A lysine on a short helix near the C-terminus of a bacterial glycine cleavage system H protein stood out in this binding site, because all three CDR loops of the starting nanobody converged on it. The structures and outcomes described here were all computed, and none was backed by experiment.

Target sequence: MTNKVIKNLYYTKSDEWLKVEDDMGTVGITDYAQDQLGDIVYLEKIKKGKKLKQGEALTTIESVKAVSDVNTPVSGEVIEVNEKVMEDTSIINKEPYGEGWIAKINIDNKDELKKLMNNQEYSEYRKE

Starting nanobody: EVQLVESGGGLVQAGGSLRLSCVASGIIISESRIAWYRQPPGNERDWVATIYEDEIRYADSVKGRFTVSRDNAKNTLYLQMNSLEPEDTATYYCWDQVTNIWGQGTLVTVSS

The two are predicted to dock like this:
Amino acid sequence: MTNKVIKNLYYTKSDEWLKVEDDMGTVGITDYAQDQLGDIVYLEKIKKGKKLKQGEALTTIESVKAVSDVNTPVSGEVIEVNEKVMEDTSIINKEPYGEGWIAKINIDNKDELKKLMNNQEYSEYRKE
Amino acid sequence: EVQLVESGGGLVQAGGSLRLSCVASGIIISESRIAWYRQPPGNERDWVATIYEDEIRYADSVKGRFTVSRDNAKNTLYLQMNSLEPEDTATYYCWDQVTNIWGQGTLVTVSS
């Protein structure tokens, strides 16, 4: 089964995606990541206003198989948290690129995008 | 204003070589994540290679035949294409990831 990789997103080596709209970034985990984790059962609460540097843990995700950090693709401040996902983590498994988004970040510095992969680079990195 | 200008395309026989240039203004090539893409006639754009700092990644279809380099003094990115095949026929573009700016493209035609 080939995991889906979406155009017009940026990707990290730790399997997060970033959608950039002006100075706002929406963050989630990739289809590959949710597939590797299996059923997600817990997501650590994220505080609105939390300030992060690129690569720092935004939150921790727990599945039936593993515990993993969800790292922020860019430096910035958390401006929105997906409360639906906090109440029902299975949304991340079902729609990792859609309703399964985790947080929105006010991006400090768009220059940091140069450290992220595009969709085709990510596909090659994960051999898709 | 960011601008990318490709040049060096043309008609070449299979097995031949061609070097493409991408001259940048408004960004510094040595500090940028820049990619080469190509669009075969009637098809979608395909990723060819990306350079960022000292790391260069290539699509499998071009590994060993294409080489990316840059001349920082001229703010120019190069794509050296060797052992060209008819399947390499495409319009070649350079792209800056941070600004999402594309060049206008340069056409490469590889004949049998």

Residues are numbered sequentially along each chain, without an antibody numbering scheme. That lysine was the target's Lys114, met by binder residues Glu31, Arg33, Tyr52 and Val98. Nearby, the binder's Trp47 lay against a target helix carrying Gln120, Glu121 and Glu124. Each step made substitutions in the current lead, initially this starting design, and was compared with it.

The first step put phenylalanine in place of Tyr52 and leucine in place of Val98, and the variant was predicted to perform better against the target. In CDR2, Phe52 rested on the target's Lys114 and Lys115 as tyrosine had, suggesting that the hydroxyl was dispensable. In CDR3, Leu98 kept valine's contact with the target's Asp111 but left Leu113 and Lys114. The binder's Glu55 gained a salt bridge to Lys13 and its Arg57 settled on Tyr125, while its Gln97 lost a backbone hydrogen bond to Tyr10. Neither substitution could be credited alone, and both entered the current lead.

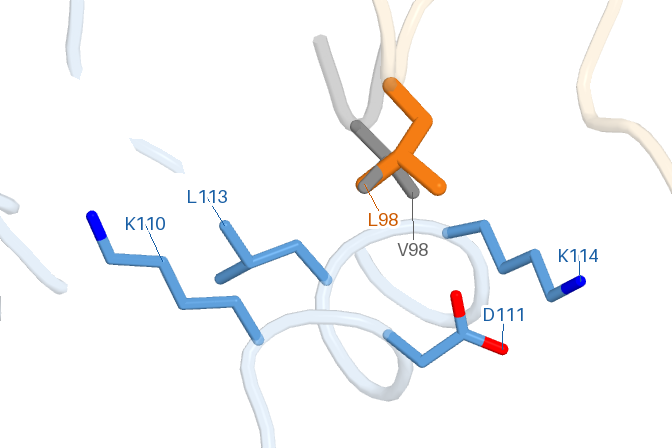
Leucine in place of Val98 near the target's Lys110, Asp111, Leu113 and Lys114, with the old side chain gray, the new one orange and target residues blue. Each close-up shows one of several predicted models, with close polar atoms joined by dashes; the text counts only contacts that most of the models share.

Threonine in place of Trp95, in CDR3, was likely a large setback. The tryptophan had only grazed the target's Asn118, yet the variant could not be placed on the target with confidence. So faint a contact did not explain the result, and Trp95 stayed.

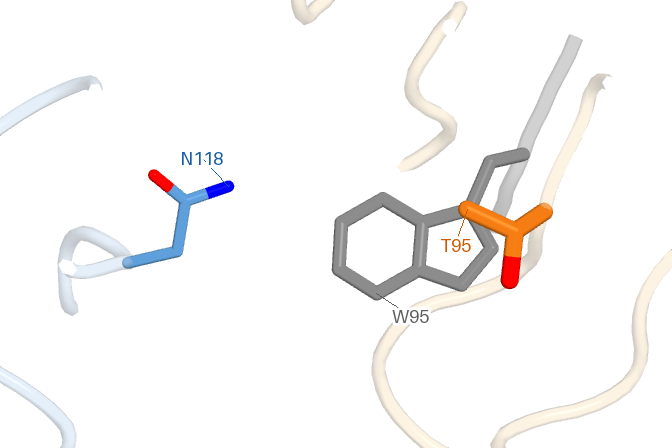
Threonine in place of Trp95, beside the target's Asn118.

Introducing leucine in place of Glu31 and tryptophan in place of Phe52 sharply lowered the predicted affinity. Glu31, in CDR1, had hydrogen-bonded through its backbone to the target's Lys114, and Phe52 had lain against Lys114 and Lys115. No reliable binding arrangement remained. Removing an acid near these lysines or crowding them with a larger ring might have been responsible, and both substitutions were dropped.

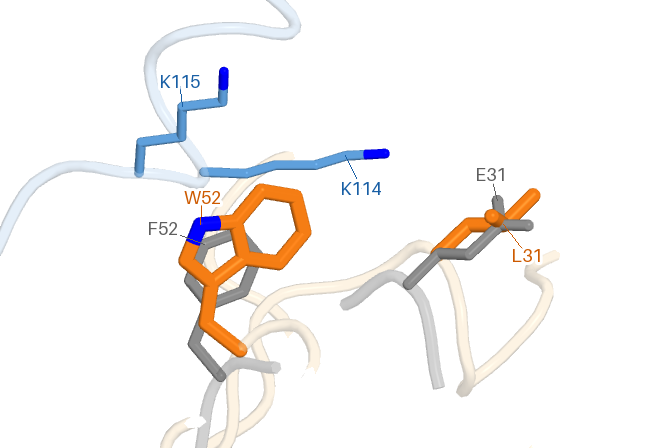
Leucine in place of Glu31 and tryptophan in place of Phe52, with the target's Lys114 and Lys115.

Applied to the current lead, tryptophan in place of Glu55 and leucine in place of Gln97 strongly disfavored binding in the prediction. Glu55 had paired with the target's Lys13, while Gln97 had touched Tyr10 and hydrogen-bonded to the backbone of Leu113 and Leu116. Neither hydrophobic replacement could supply those polar interactions, which may be why the complex became uncertain. The pair was discarded without showing which mattered more.

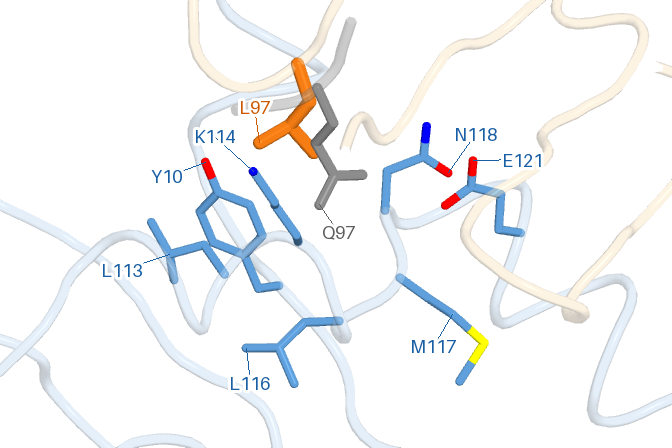
Leucine in place of Gln97, among target residues including Tyr10, Leu113 and Leu116.

The variant with lysine in place of Glu31 was predicted to perform far worse than the current lead, and it found no convincing position on the target. Glu31's bond to the target's Lys114 used the backbone, which lysine also has, so that contact alone offered no explanation. Plausibly, a positive charge suited this lysine-rich patch much less well than an acid did. Glu31 was retained.

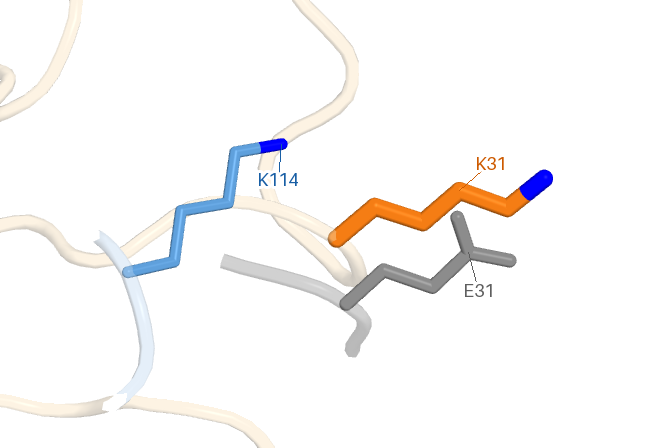
Lysine in place of Glu31, next to the target's Lys114.

Histidine in place of Ala59, in CDR2, was likely an improvement. Alanine had made no lasting contact, whereas the longer, polar ring reached the target's Glu124. The binder's Arg45 and Trp47 gained backbone hydrogen bonds to Gln120, and its Asp60 gained one to Glu124. Salt bridges from the binder's Asp60 to Lys127 and from its Lys63 to Glu124 disappeared, but a closer fit along the helix apparently outweighed them. His59 joined the current lead.

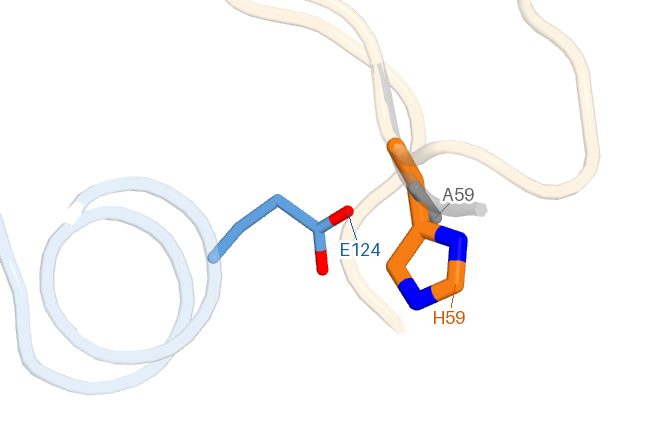
Histidine in place of Ala59, with the target's Glu124.

Introducing tyrosine in place of Phe52 and leucine in place of Tyr58 left the predicted affinity about the same. Either ring at position 52 covered the target's Lys114 and Lys115, while Leu58, in CDR2, gave up a marginal contact with Glu124. The binder's His59 gained a hydrogen bond to Glu124, but its Arg57 lost a salt bridge to Glu128 and approached the like-charged Lys13. These shifts may have balanced, and the current lead stood.

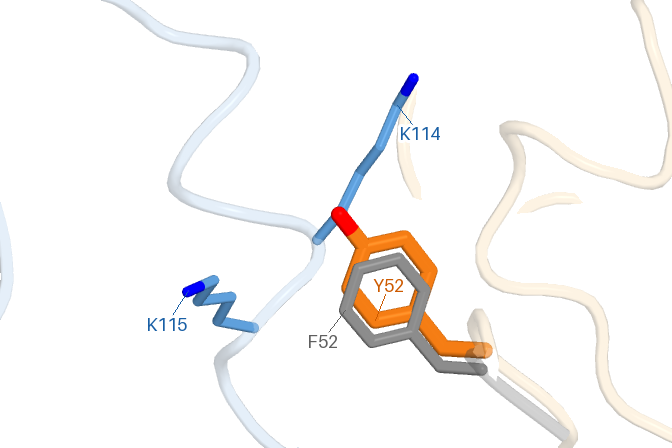
Tyrosine in place of Phe52, against the target's Lys114 and Lys115.

Tyrosine in place of Arg33, in CDR1, was computed to disfavor binding heavily. Arginine had leaned on the target's Lys114, hydrogen-bonded to the backbone of Lys114 and Leu116, and formed a salt bridge with Glu121. A rigid, neutral ring probably could not reproduce that network, and no dependable complex emerged. Arg33 stayed.

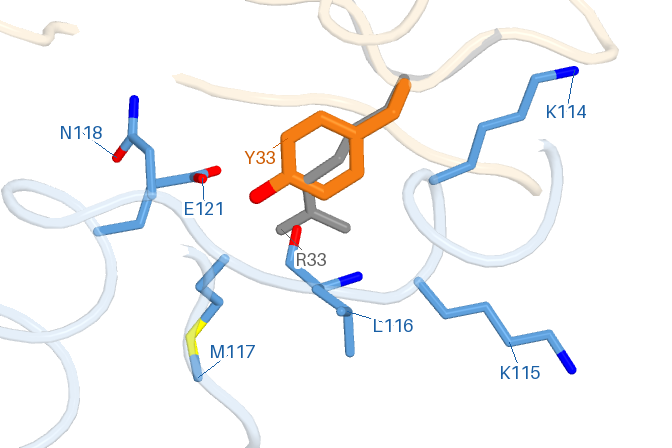
Tyrosine in place of Arg33, laid onto the earlier design's pose, with target residues including Lys114, Leu116 and Glu121.

With valine in place of Ile29, the nanobody was predicted to perform on par with the current lead. Neither residue at this CDR1 position held a steady contact with the target, so trimming one carbon presumably mattered little, although the binder's Arg57 lost its salt bridge to Glu128. The substitution was not kept.

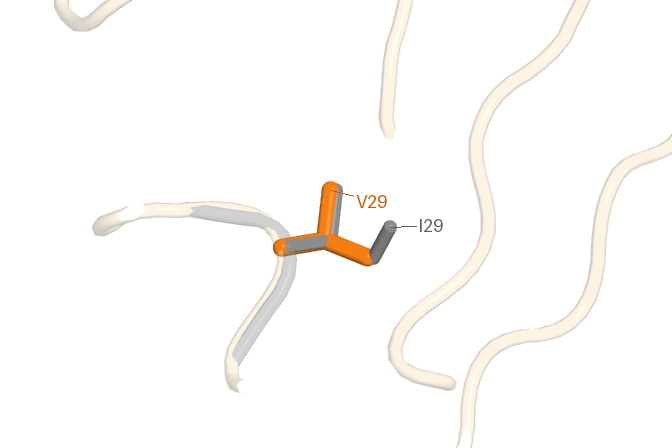
Valine in place of Ile29, with no target residue close enough to be drawn.

Glycine in place of Trp95 was likely a large improvement. It gave up tryptophan's light touch on the target's Asn118 and made no stable contact itself. Elsewhere, the binder's Glu53 gained a salt bridge to Lys115, and its Gln97 left Tyr10 and hydrogen-bonded to Asn119 and Gln120. The binder's Glu44 lost its salt bridge to Lys7, and its Thr50 no longer packed against Glu121. Since threonine had fared so badly here, merely shrinking the residue could not be the explanation. Glycine's backbone freedom, or its complete lack of a side chain, may have let CDR3 settle differently. Gly95 was carried forward.

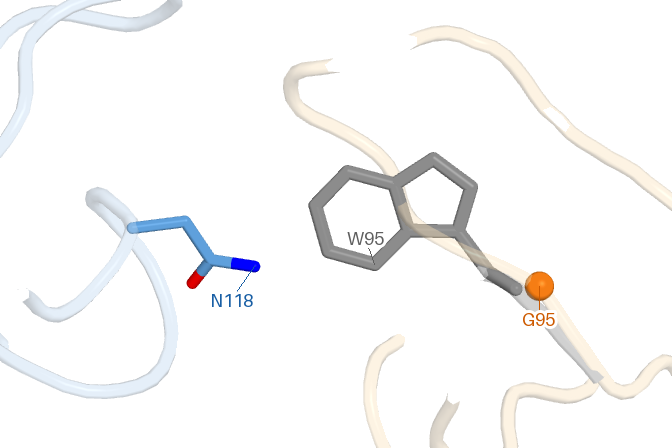
Glycine in place of Trp95, near the target's Asn118.

Introducing aspartate in place of Leu98 greatly reduced the expected affinity, leaving no trustworthy model of the complex. By now, leucine was nestled against the target's Asn8, Tyr10 and Asn118. A short, charged side chain would cover the tyrosine ring poorly and be costly to shield from water, which probably accounted for the loss. Leu98 remained.

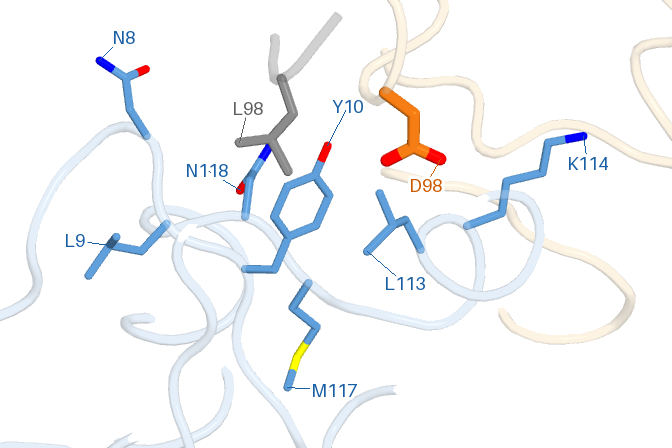
Aspartate in place of Leu98, laid onto the earlier design's pose, with target residues including Asn8, Tyr10 and Asn118.

Applied to the current lead, phenylalanine in place of Arg33 strongly disfavored predicted binding. As with tyrosine, the nanobody could not be positioned reliably. Phenylalanine had neither hydrogen-bond donors for the target's Lys114 and Leu116 backbone nor a charge for Glu121, suggesting that bulk was no substitute for polar chemistry here. It was set aside.

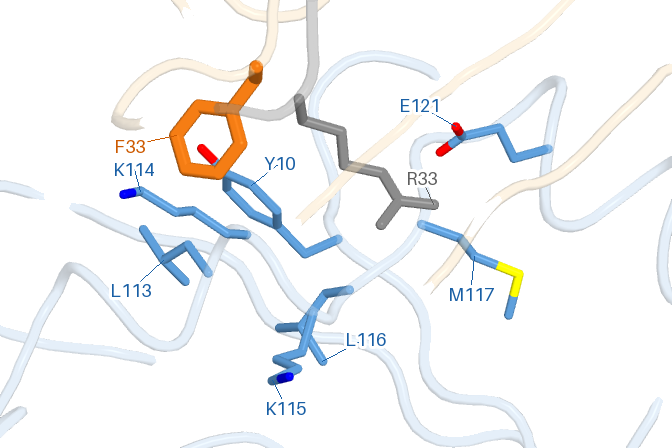
Phenylalanine in place of Arg33, among target residues including Lys114, Leu116 and Glu121.

The variant with tyrosine in place of Arg57, in CDR2, performed worse in the prediction. The ring kept arginine's contact with the target's Tyr125 and added Met117. The binder's Arg33 also gained packing on Leu116 and Met117, as did its Thr50 on Glu121. However, the binder's His59 and Asp60 lost their packing on Glu124, along with Asp60's backbone hydrogen bond. That hold on Glu124 seemed worth more than the new contacts, and Arg57 stayed.

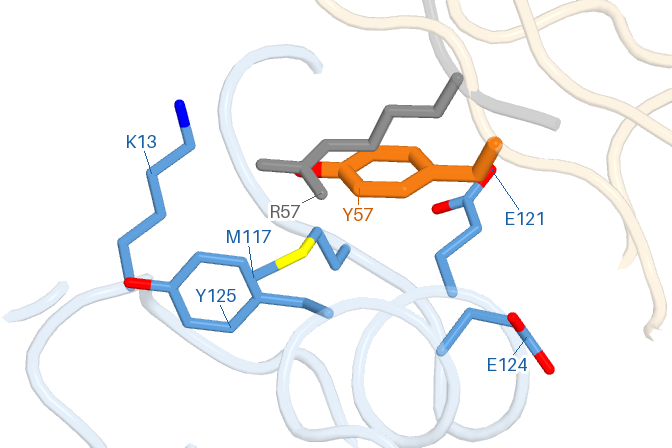
Tyrosine in place of Arg57, with target residues including Met117, Glu124 and Tyr125.

Glutamine in place of Arg33 was likely a setback, though milder than the aromatic substitutions. It still lay against the target's Lys114 and bonded to the backbone of Lys114 and Leu116. The salt bridge to Glu121 vanished, as did that between the binder's Glu53 and Lys115. This suggested that a flexible hydrogen-bond donor preserved the binding arrangement, while positive charge added strength. Arg33 was kept.

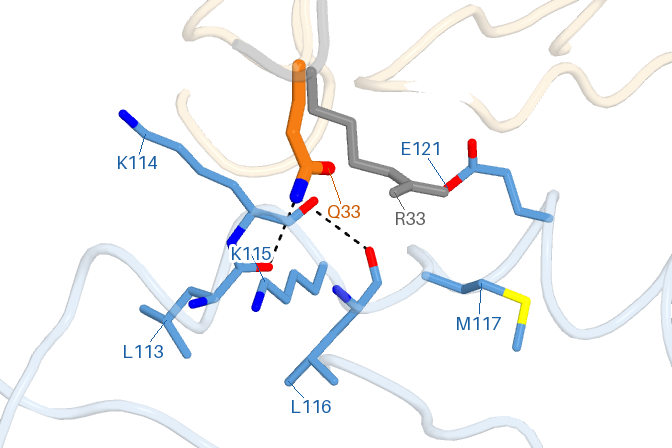
Glutamine in place of Arg33, near target residues including Lys114, Leu116 and Glu121.

Introducing leucine in place of Tyr58, this time alone, lowered the predicted affinity steeply. Both residues merely brushed the target's Glu124, and although the binder's Asp60 stopped packing on that glutamate, the contacts did not explain so large a drop. The same substitution had been tolerated alongside Tyr52 in an earlier lead, so its effect appeared to depend on context. Tyr58 remained.

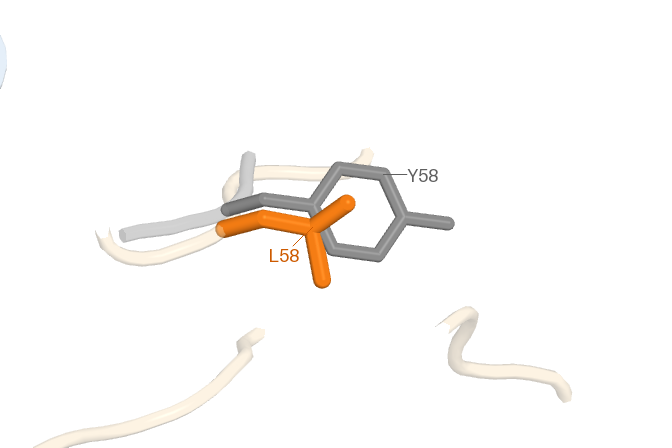
Leucine in place of Tyr58, with no target residue near enough to be shown.

Applied together, tyrosine in place of Arg57 and alanine in place of Gln97 were predicted to disfavor binding severely. Tyr57 again reached the target's Met117 and Tyr125, with the same loss of contacts at Glu124. Alanine also removed glutamine's hydrogen bonds to the target's Asn119 and Gln120. Because the drop exceeded that for Tyr57 alone, those bonds probably mattered. Neither substitution was adopted.

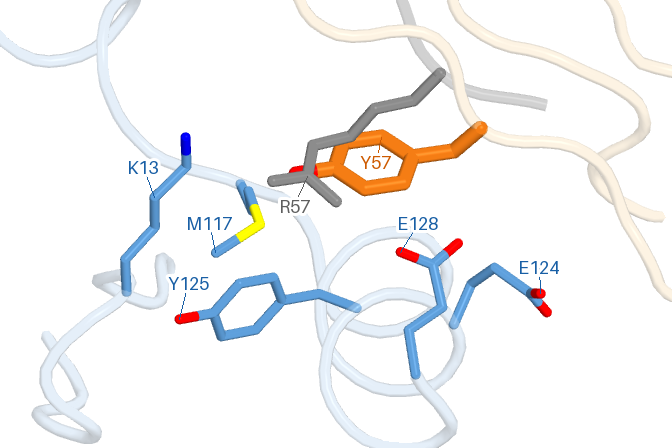
Tyrosine in place of Arg57, beside target residues including Met117, Tyr125 and Glu128.

The best design overall carried Phe52, His59, Gly95 and Leu98. It was predicted to bind far better than the starting nanobody, with a confidently modelled interface.

Final nanobody: EVQLVESGGGLVQAGGSLRLSCVASGIIISESRIAWYRQPPGNERDWVATIFEDEIRYHDSVKGRFTVSRDNAKNTLYLQMNSLEPEDTATYYCGDQLTNIWGQGTLVTVSS

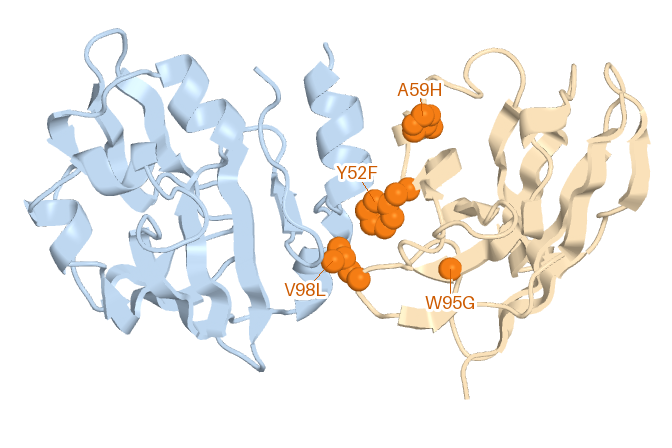
The whole final complex, with the target pale blue, the binder pale orange and side chains that differ from the start shown as orange spheres.

For this target, the predictions favored arginine at binder position 33, joining the backbone of Lys114 and Leu116 to the charge of Glu121. Around the target's Lys114, Lys115 and Lys13, they favored a phenylalanine-sized ring at 52 and glutamates at 31, 53 and 55, although only the first of these acids was tested alone. The target's Gln120 to Tyr125 stretch was best met by the binder's Trp47, Thr50, Arg57, His59 and Asp60, with Tyr58 left intact and the hold on Glu124 preserved. In CDR3, the preference was for glycine at 95, a hydrogen-bonding glutamine at 97 and hydrophobic leucine at 98. The models argued against aromatic or uncharged residues at 33, lysine at 31, threonine at 95, aspartate at 98, and extra packing at 57 that came at the expense of the target's Glu124.